Mutating an antibody Fv against a DUF448 domain-containing protein

The target was a DUF448 domain-containing protein from Campylobacterota, possibly just one domain of it: MKKRVPIRMCIVCQKRELQNSLIRVQKRENKAVLYSGEGRSFYLCKACLSGKHISNIISGRMKIDKRSVEVLLKELSSNVED

The starting Fv, with VH and VL each numbered sequentially, was: VH: QVQLQQWGAGLLKPSETLSLTCAVYGVSISDDDWYWIRQPPGKGLEWIGEIYDDEDANYNPSLKSRVTISVDTSKNQFSLKLSSVTAADTAVYYCARANFLRGGPAQVAIDIWGQGTMVTVSS VL: DIQMTQSPSSLSASVGDRVTITCRASQSISSRLNWYQQKPGKAPKLLIYAASSLQSGVPSRFSGSGSGTDFTLTISSLQPEDFATYYCQQSNSNPETFGQGTKLEIK

Predicted complex (target, then binder):
């Protein structure tokens, strides 16, 4: 029997969603990067990628360099629209 | 049968750190999410925070600066630390299991609770 | 934070009565609403999850309904063991929050 999909929280809107419906990200050294398969992670819902001030919210809540967050968000927004 | 057994010091002085431990029996701690919840005497319930199977934690914003939840997978235990306590932190503290529900929308419920630990912070 | 408001705060009823307790969320939580029963000196016990699903081992006289912001717990025929405090709880968003409770007393 396959393991149940956990419920996780979007770091921006704090709504709970299925883990596999969220974008999984991690902090590496002060930068935001896509999850690599191990280590602590956090999550973003796709709807929040287009929200206002999300880089500030992520940077503040995760203590990550805001510029790194902006770069990742730009890349993620490009991929989601594709 | 899943059971939770909790322990820790029940009497603290102001400014001390509250430290509680919850042992999990009947299931691997890696299979579910785990909560801490508290209830001041004669009052309602307050969610303190959660810890996931990958050891990420989320906390109630009202407590975030003072709270840490940790897991020890080798002992099948998870713990709560709450620093700089005051009389306002006097409560019964519960550890609990968050059970996932499949399908949409995403659903979580607290189906197993520890026995509770009364923590009193002297004034 | 999503505020959960229960009504009434307390009520008195007799064995055999039908009882209705309501819970209102300050914003939509879809069906992400749970109900708990708590007796003095004991941990809460899950009754209803996902607004209307009955937890295993809970008597069928308990039922839940609602979605969005307005939710109801119903006990169709009160039994002596049902006198307790009842809490609703939303699991839609962090922090998860509980209603202030409804104390159900024997008349």
């Amino acid at each position: 029997m396959k393991k149940r999909v956990p419920i996780r929280m979007c770091i921006v809107c704090q709504k709970r969603e299925l883990q596999n419906s969220l974008i999984r990200v991690q902090k590496r050294e002060n930068k935001a990067v896509l999850y690599s398969g191990e280590g602590r992670s956090f999550y973003l819902c796709k709807a929040c990628l287009s929200g206002k001030h999300i880089s500030n919210i992520i940077s503040g809540r995760m203590k990550i360099d805001k510029r790194s967050v902006e770069v990742l968000l730009k890349e993620l927004s490009s991929n989601v629209e594709d | 049968q899943v059971q939770l057994q909790q322990w820790g010091a029940g009497l603290l002085k102001p400014s001390e750190t509250l430290s509680l431990t919850c042992a999990v029996y009947g299931v691997s701690i890696s299979d579910d999410d785990w909560y801490w919840i508290r209830q001041p005497p004669g009052k309602g319930l307050e969610w303190i925070g959660e810890i996931y199977d990958d050891e990420d934690a989320n906390y109630n914003p009202s407590l975030k600066s003072r709270v840490t939840i940790s897991v020890d997978t080798s002992k099948n235990q998870f713990s709560l630390k709450l620093s700089s306590v005051t009389a306002a932190d006097t409560a019964v503290y519960y550890c609990a299991r968050a059970n996932f529900l499949r399908g949409g929308p995403a659903q979580v419920a607290i189906d197993i609770w520890g026995q509770g630990t009364m923590v009193t912070v002297s004034s | 934070d999503i505020q959960m408001t229960q009504s009434p705060s307390s009520l008195s009823a007799s064995v055999g009565d039908r009882v209705t307790i309501t819970c209102r969320a300050s914003q939509s939580i879809s069906s992400r609403l749970n109900w708990y029963q708590q007796k003095p000196g004991k941990a809460p016990k899950l009754l209803i999850y996902a607004a209307s699903s009955l937890q295993s081992g809970v008597p069928s006289r308990f039922s839940g309904s609602g979605s969005g912001t307005d939710f109801t717990l119903t006990i169709s025929s009160l039994q002596p063991e049902d006198f307790a405090t009842y809490y609703c709880q939303q699991s839609n968003s962090n922090p998860e929050t509980f209603g202030q409770g409804t104390k159900l007393e024997i008349k």

Every structure and binding effect described here was predicted by computation, and none was measured.

The first mutant, VH Asn58→Glu, had weaker predicted binding than the starting design, which remained the parent. Asn58, in CDR-H2, had packed against target Met9. The mutant could not be placed reliably on the target, so the contacts of the glutamate were unknown. One possibility was that a longer, charged side chain made a poor neighbor for a nonpolar methionine.

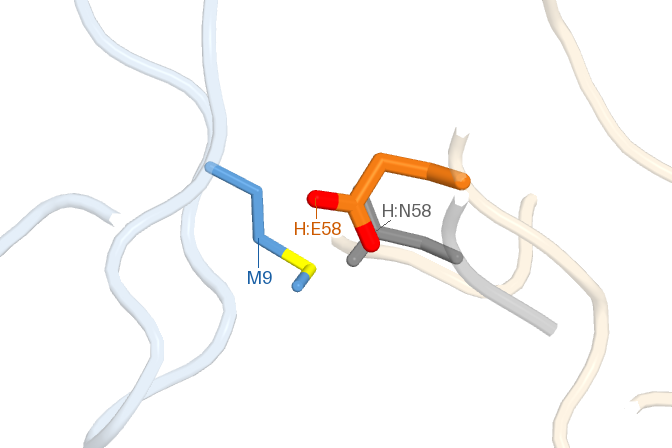
VH Asn58→Glu beside target Met9, with the old side chain gray, the new one orange and target residues blue. Dashes in these pictures mark polar contacts in a single prediction; the text follows the consensus of the predictions, so the two can differ.

VH Glu50→Lys/Asp53→Asn was predicted to be severely damaging and was dropped. Both CDR-H2 residues had formed salt bridges, Glu50 with target Arg16 and Asp53 with target Lys3 and Arg8. The mutations reversed one negative charge and neutralized the other, and no trustworthy complex emerged. Lost attraction to these basic residues was a likely cause, though the blame could not be divided between the two mutations.

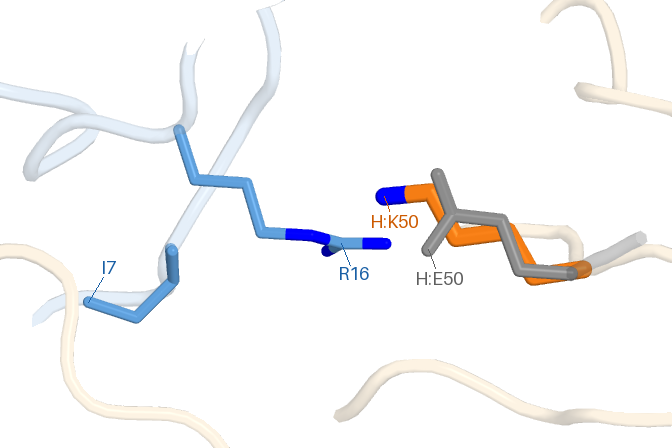
VH Glu50→Lys with target Ile7 and Arg16.

The calculation strongly disfavored VH Tyr35→Trp, and the tyrosine stayed. This CDR-H1 residue had only grazed target Arg16, and the mutant's binding mode was uncertain. The larger indole may have crowded the space where the Fv received that arginine. A residue with little direct contact can still have little room to grow.

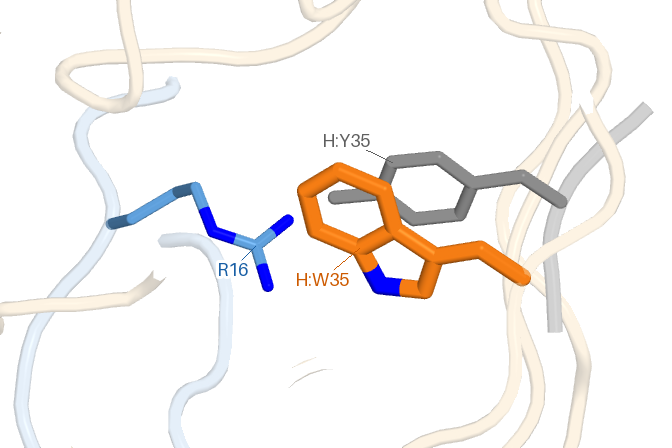
VH Tyr35→Trp near target Arg16.

With VH Asp54→Leu, predicted binding was much stronger, and this mutant became the parent. Asp54, in CDR-H2, had formed a salt bridge with target Arg24, whereas the leucine made no lasting contact with the target. The new interactions came from its neighbors: VH Asp53 and Asp56 both paired with Arg24, and VH Glu55 settled against target Gly39. The benefit therefore seemed indirect. Removing one charge from a run of four acidic residues may have let the loop present the others more effectively.

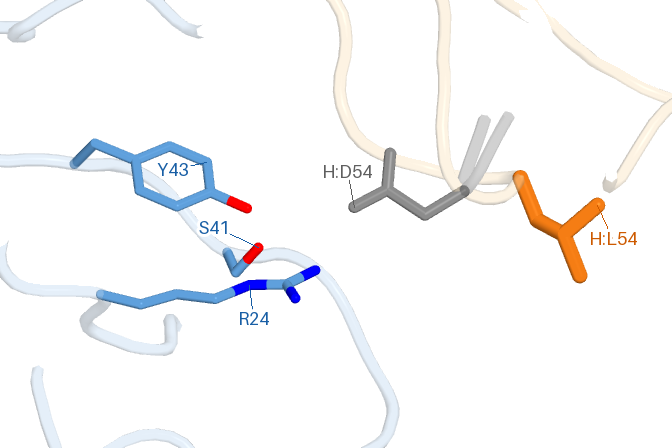
VH Asp54→Leu with target Arg24, Ser41 and Tyr43.

VH Val108→Leu was predicted to be tolerated, with no clear gain, so the parent was retained. In CDR-H3, the valine had just brushed target Ile7 and Arg16, and the longer leucine packed against both. VH Tyr35 also gained a hydrogen bond to Arg16, and VH Phe100 came to rest on target Arg4. There was evidently room for a larger aliphatic side chain, but the extra contacts did not explain why the result stayed level.

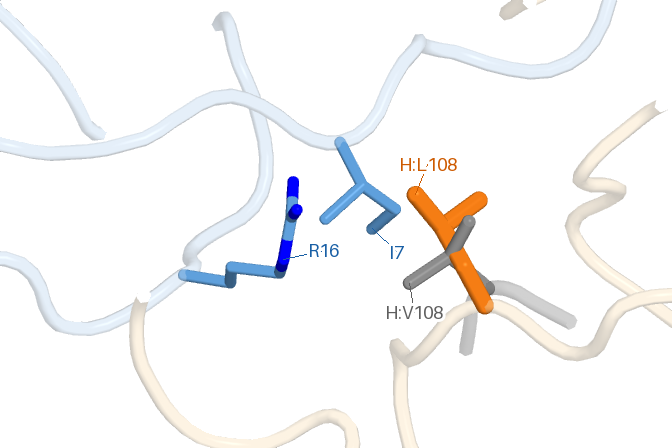
VH Val108→Leu next to target Ile7 and Arg16.

VH Asn58→Glu, now made in the Leu54 parent, gave much weaker predicted binding and was set aside. Asn58 had still been packing on target Met9, and again the mutant had no dependable docked structure. The rearranged CDR-H2 contacts had apparently not made this spot any more hospitable to a carboxylate.

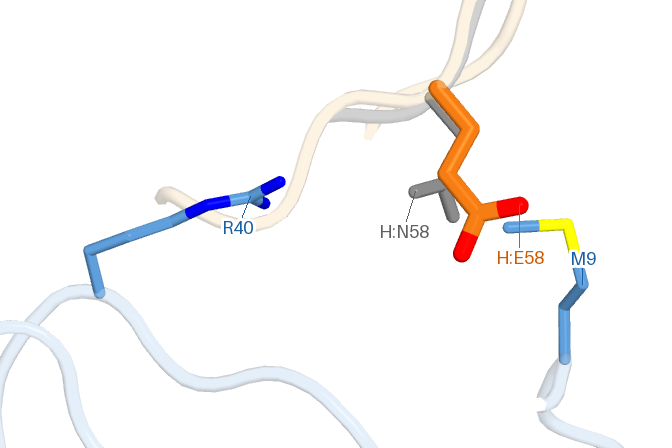
VH Asn58→Glu, with the mutant superimposed on the earlier design's pose, near target Met9 and Arg40.

VL Ser93→Pro was heavily disfavored by the calculation and was not kept. The serine, in CDR-L3, had made only glancing contact with target Gln14 and Lys15, and the mutant's position on the target was unresolved. The flanking residues offered a clue, since VL Asn92 and Asn94 had made backbone-to-backbone hydrogen bonds with target Arg16 and Gln14, respectively. Proline restricts the backbone and lacks an amide hydrogen, so it may have disturbed this pairing with a target strand.

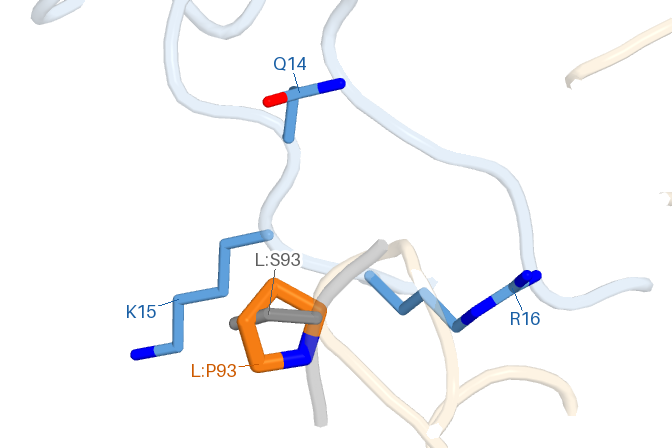
VL Ser93→Pro, with the mutant overlaid on the earlier design's pose, beside target Gln14, Lys15 and Arg16.

Predicted binding was essentially unchanged by VH Asp32→Gly, and the parent stood. Neither residue at this CDR-H1 position touched the target consistently. Even against such a basic surface, an acid with no steady partner appeared to be dispensable.

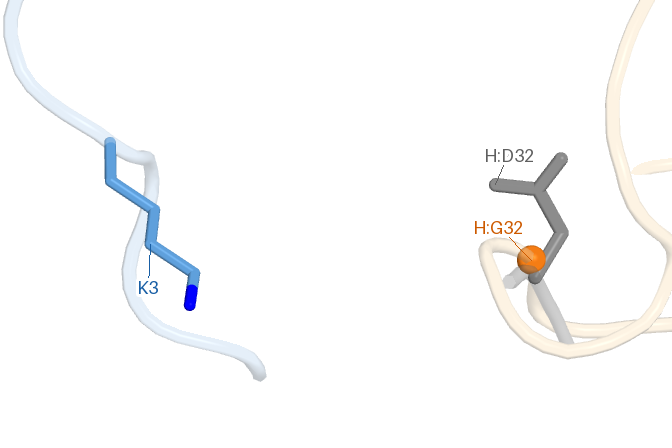
VH Asp32→Gly near target Lys3.

VL Asn94→Phe was predicted to be advantageous and was carried into the new parent. The asparagine, in CDR-L3, had packed on target Met9 and paired through its backbone with target Gln14. Phenylalanine preserved both interactions and also packed against Gln14. Elsewhere, VH Phe100 gained a backbone hydrogen bond to target Arg4, while VL Glu96 lost its packing on target Arg16. The aromatic ring probably helped by covering the methionine and the aliphatic part of the glutamine without upsetting the backbone pairing.

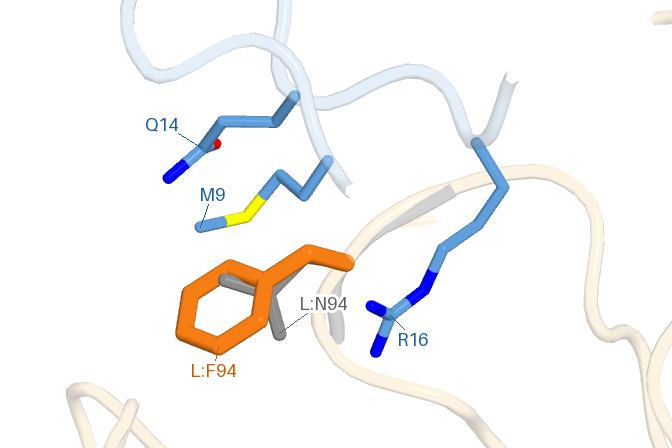
VL Asn94→Phe with target Met9, Gln14 and Arg16.

In this Phe94 parent, VH Asn58→Glu was predicted to be very damaging and was rejected. Here Asn58 had hydrogen-bonded to target Arg40 as well as packing on target Met9. A nearby arginine might have seemed to invite a glutamate, yet the mutant yielded no convincing complex. The repeated result suggested that the size or neutrality of the amide mattered more than a possible ion pair.

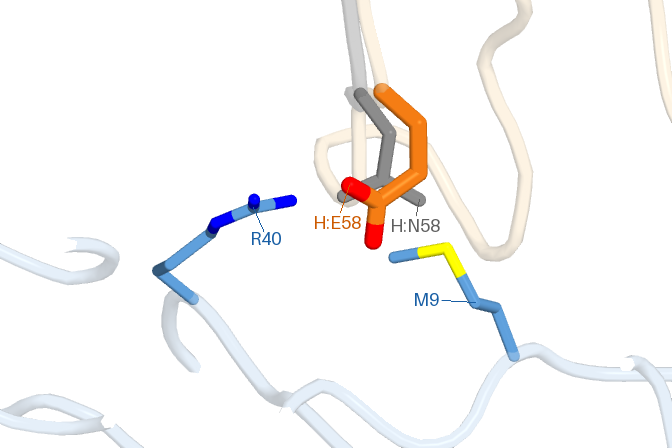
VH Asn58→Glu between target Met9 and Arg40.

For VH Asp53→Thr/VL Phe94→Tyr, predicted binding was far weaker, and neither mutation was kept. VH Asp53 had formed salt bridges with both target Arg8 and Arg24, which a neutral threonine could not replace. The tyrosine added a hydroxyl to the ring that had lain against target Met9 and Gln14. Either change could have done harm, and with no reliable model of the complex and no single mutants, their effects could not be separated.

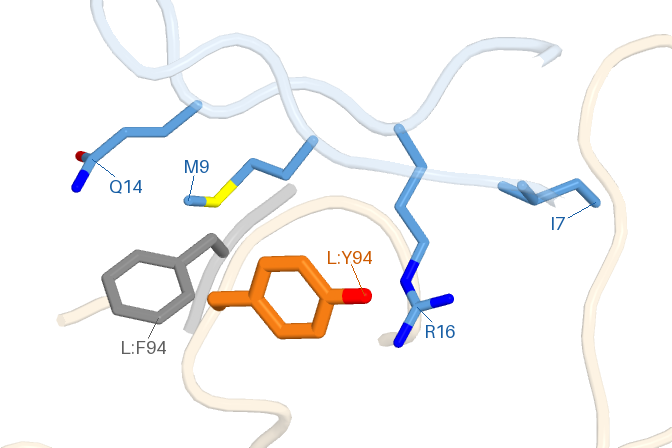
VL Phe94→Tyr with target Ile7, Met9, Gln14 and Arg16.

The calculation also strongly disfavored VH Asp56→Ser/Phe100→Asp, leaving the parent in place. Asp56, in CDR-H2, had paired with target Arg24, packed on target Ser41 and hydrogen-bonded to both its side chain and its backbone. Serine kept only the bond to the Ser41 backbone. In CDR-H3, Asp100 retained the backbone hydrogen bond to target Arg4 and the packing on target Ile7, lost contact with target Pro6 and added a salt bridge to Arg4. VH Asp31, Tyr35 and Tyr52 gained hydrogen bonds, but VH Ala57 and Asn58 lost theirs to target Arg40. Erosion of the CDR-H2 network was a plausible cause, although neither mutation was tested alone.

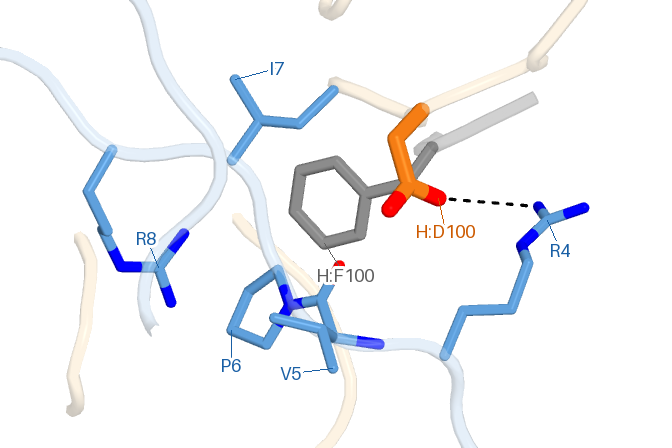
VH Phe100→Asp along target Arg4, Val5, Pro6, Ile7 and Arg8.

VH Asn99→Gly/VL Asn92→Leu made no appreciable difference to predicted binding and was not adopted. In CDR-H3, the glycine gave up the hydrogen bond from Asn99 to target Arg4, and neighboring VH Phe100 lost its backbone bond to that residue. In CDR-L3, the leucine lost the packing on target Lys15 but kept the backbone pairing with target Arg16. VL Arg32 also ceased to lie close to the like-charged Lys15. Either the lost contacts were worth little, or reduced repulsion offset them.

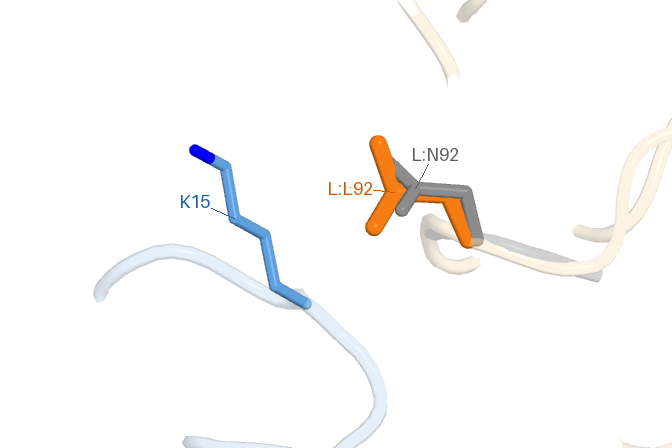
VL Asn92→Leu beside target Lys15.

VH Phe100→Glu/Val108→Leu was favored by the calculation and became the parent. Glu100 kept the backbone hydrogen bond to target Arg4 and the packing on target Ile7, but no longer touched target Pro6. Leu108 packed on Ile7, as the valine had. With no new salt bridge, the contacts did not account for the gain, though a negative charge near Arg4 might have helped at longer range. Leu108 alone had been neutral in an earlier parent, but Glu100 was never tested alone, so the credit belonged to the pair.

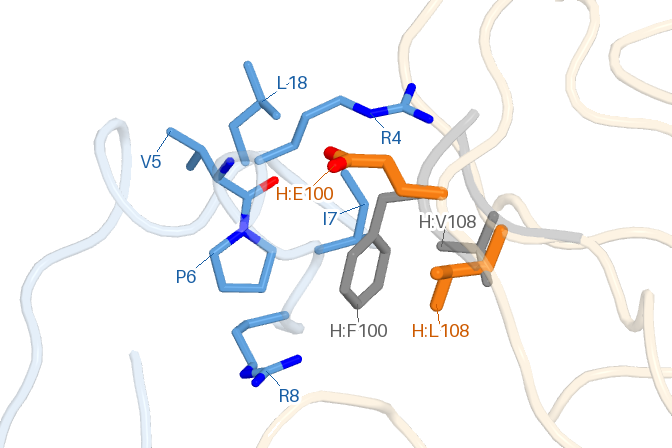
VH Phe100→Glu/Val108→Leu with target Arg4, Val5, Pro6, Ile7, Arg8 and Leu18.

VH Asn58→Glu/Pro105→Ser had much weaker predicted binding and was discarded. Glu58 lost the hydrogen bond to target Arg40 and scarcely reached target Met9. Nearby, VH Glu55 left target Gly39, and VH Asp56 lost its salt bridge to target Arg24 and its bond to the backbone of target Ser41. New contacts from VH Ala106 to target Glu17, and from VH Leu108 and VL Arg32 to target Arg16, did not compensate. Neither proline nor serine at CDR-H3 position 105 made steady target contact. Given the earlier single mutants, Glu58 was the likelier culprit, perhaps by loosening CDR-H2.

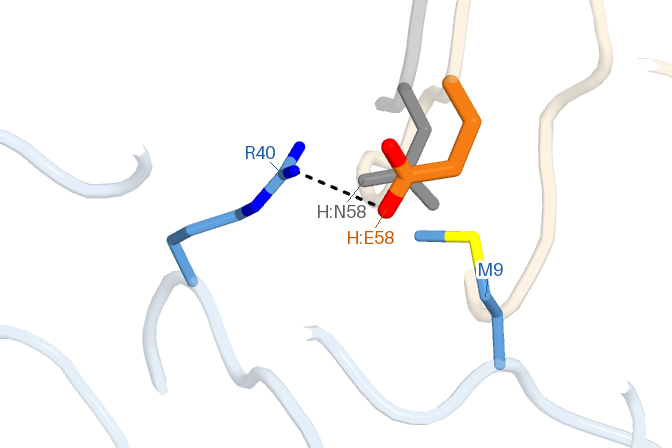
VH Asn58→Glu with target Met9 and Arg40.

The best design overall carried VH Asp54→Leu/Phe100→Glu/Val108→Leu and VL Asn94→Phe. Its interface was modelled with confidence, and its predicted binding was much stronger than that of the starting Fv. Its sequence was: VH: QVQLQQWGAGLLKPSETLSLTCAVYGVSISDDDWYWIRQPPGKGLEWIGEIYDLEDANYNPSLKSRVTISVDTSKNQFSLKLSSVTAADTAVYYCARANELRGGPAQLAIDIWGQGTMVTVSS VL: DIQMTQSPSSLSASVGDRVTITCRASQSISSRLNWYQQKPGKAPKLLIYAASSLQSGVPSRFSGSGSGTDFTLTISSLQPEDFATYYCQQSNSFPETFGQGTKLEIK

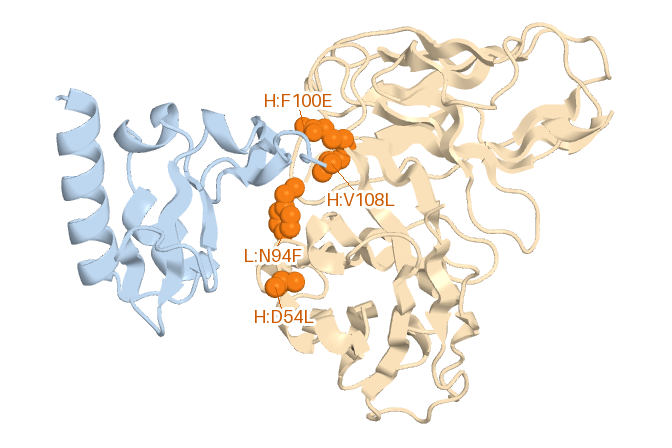
The whole final complex, with the target pale blue, the Fv pale orange and side chains that differ from the start as orange spheres.

Taken together, the predictions favored well-placed acids facing the target's arginines. VH Asp33 and Asp53 met Arg8, VH Glu50 and VL Glu96 met Arg16, and VH Asp53 and Asp56 met Arg24. Placement counted for more than total charge, since VH position 54 did better with leucine and VH position 58 with a neutral asparagine that reached target Met9 and Arg40.

The calculation also favored nonpolar cover, with VL Phe94 over target Met9 and Gln14, and an aliphatic residue at VH position 108 against target Ile7, where leucine did well alongside VH Glu100. The best design kept the backbone pairing of VL positions 92 and 94 with target Arg16 and Gln14. The changes to avoid, by these predictions, were glutamate at VH position 58, tryptophan at VH position 35, proline at VL position 93, and combinations that removed the acid from VH position 50, 53 or 56.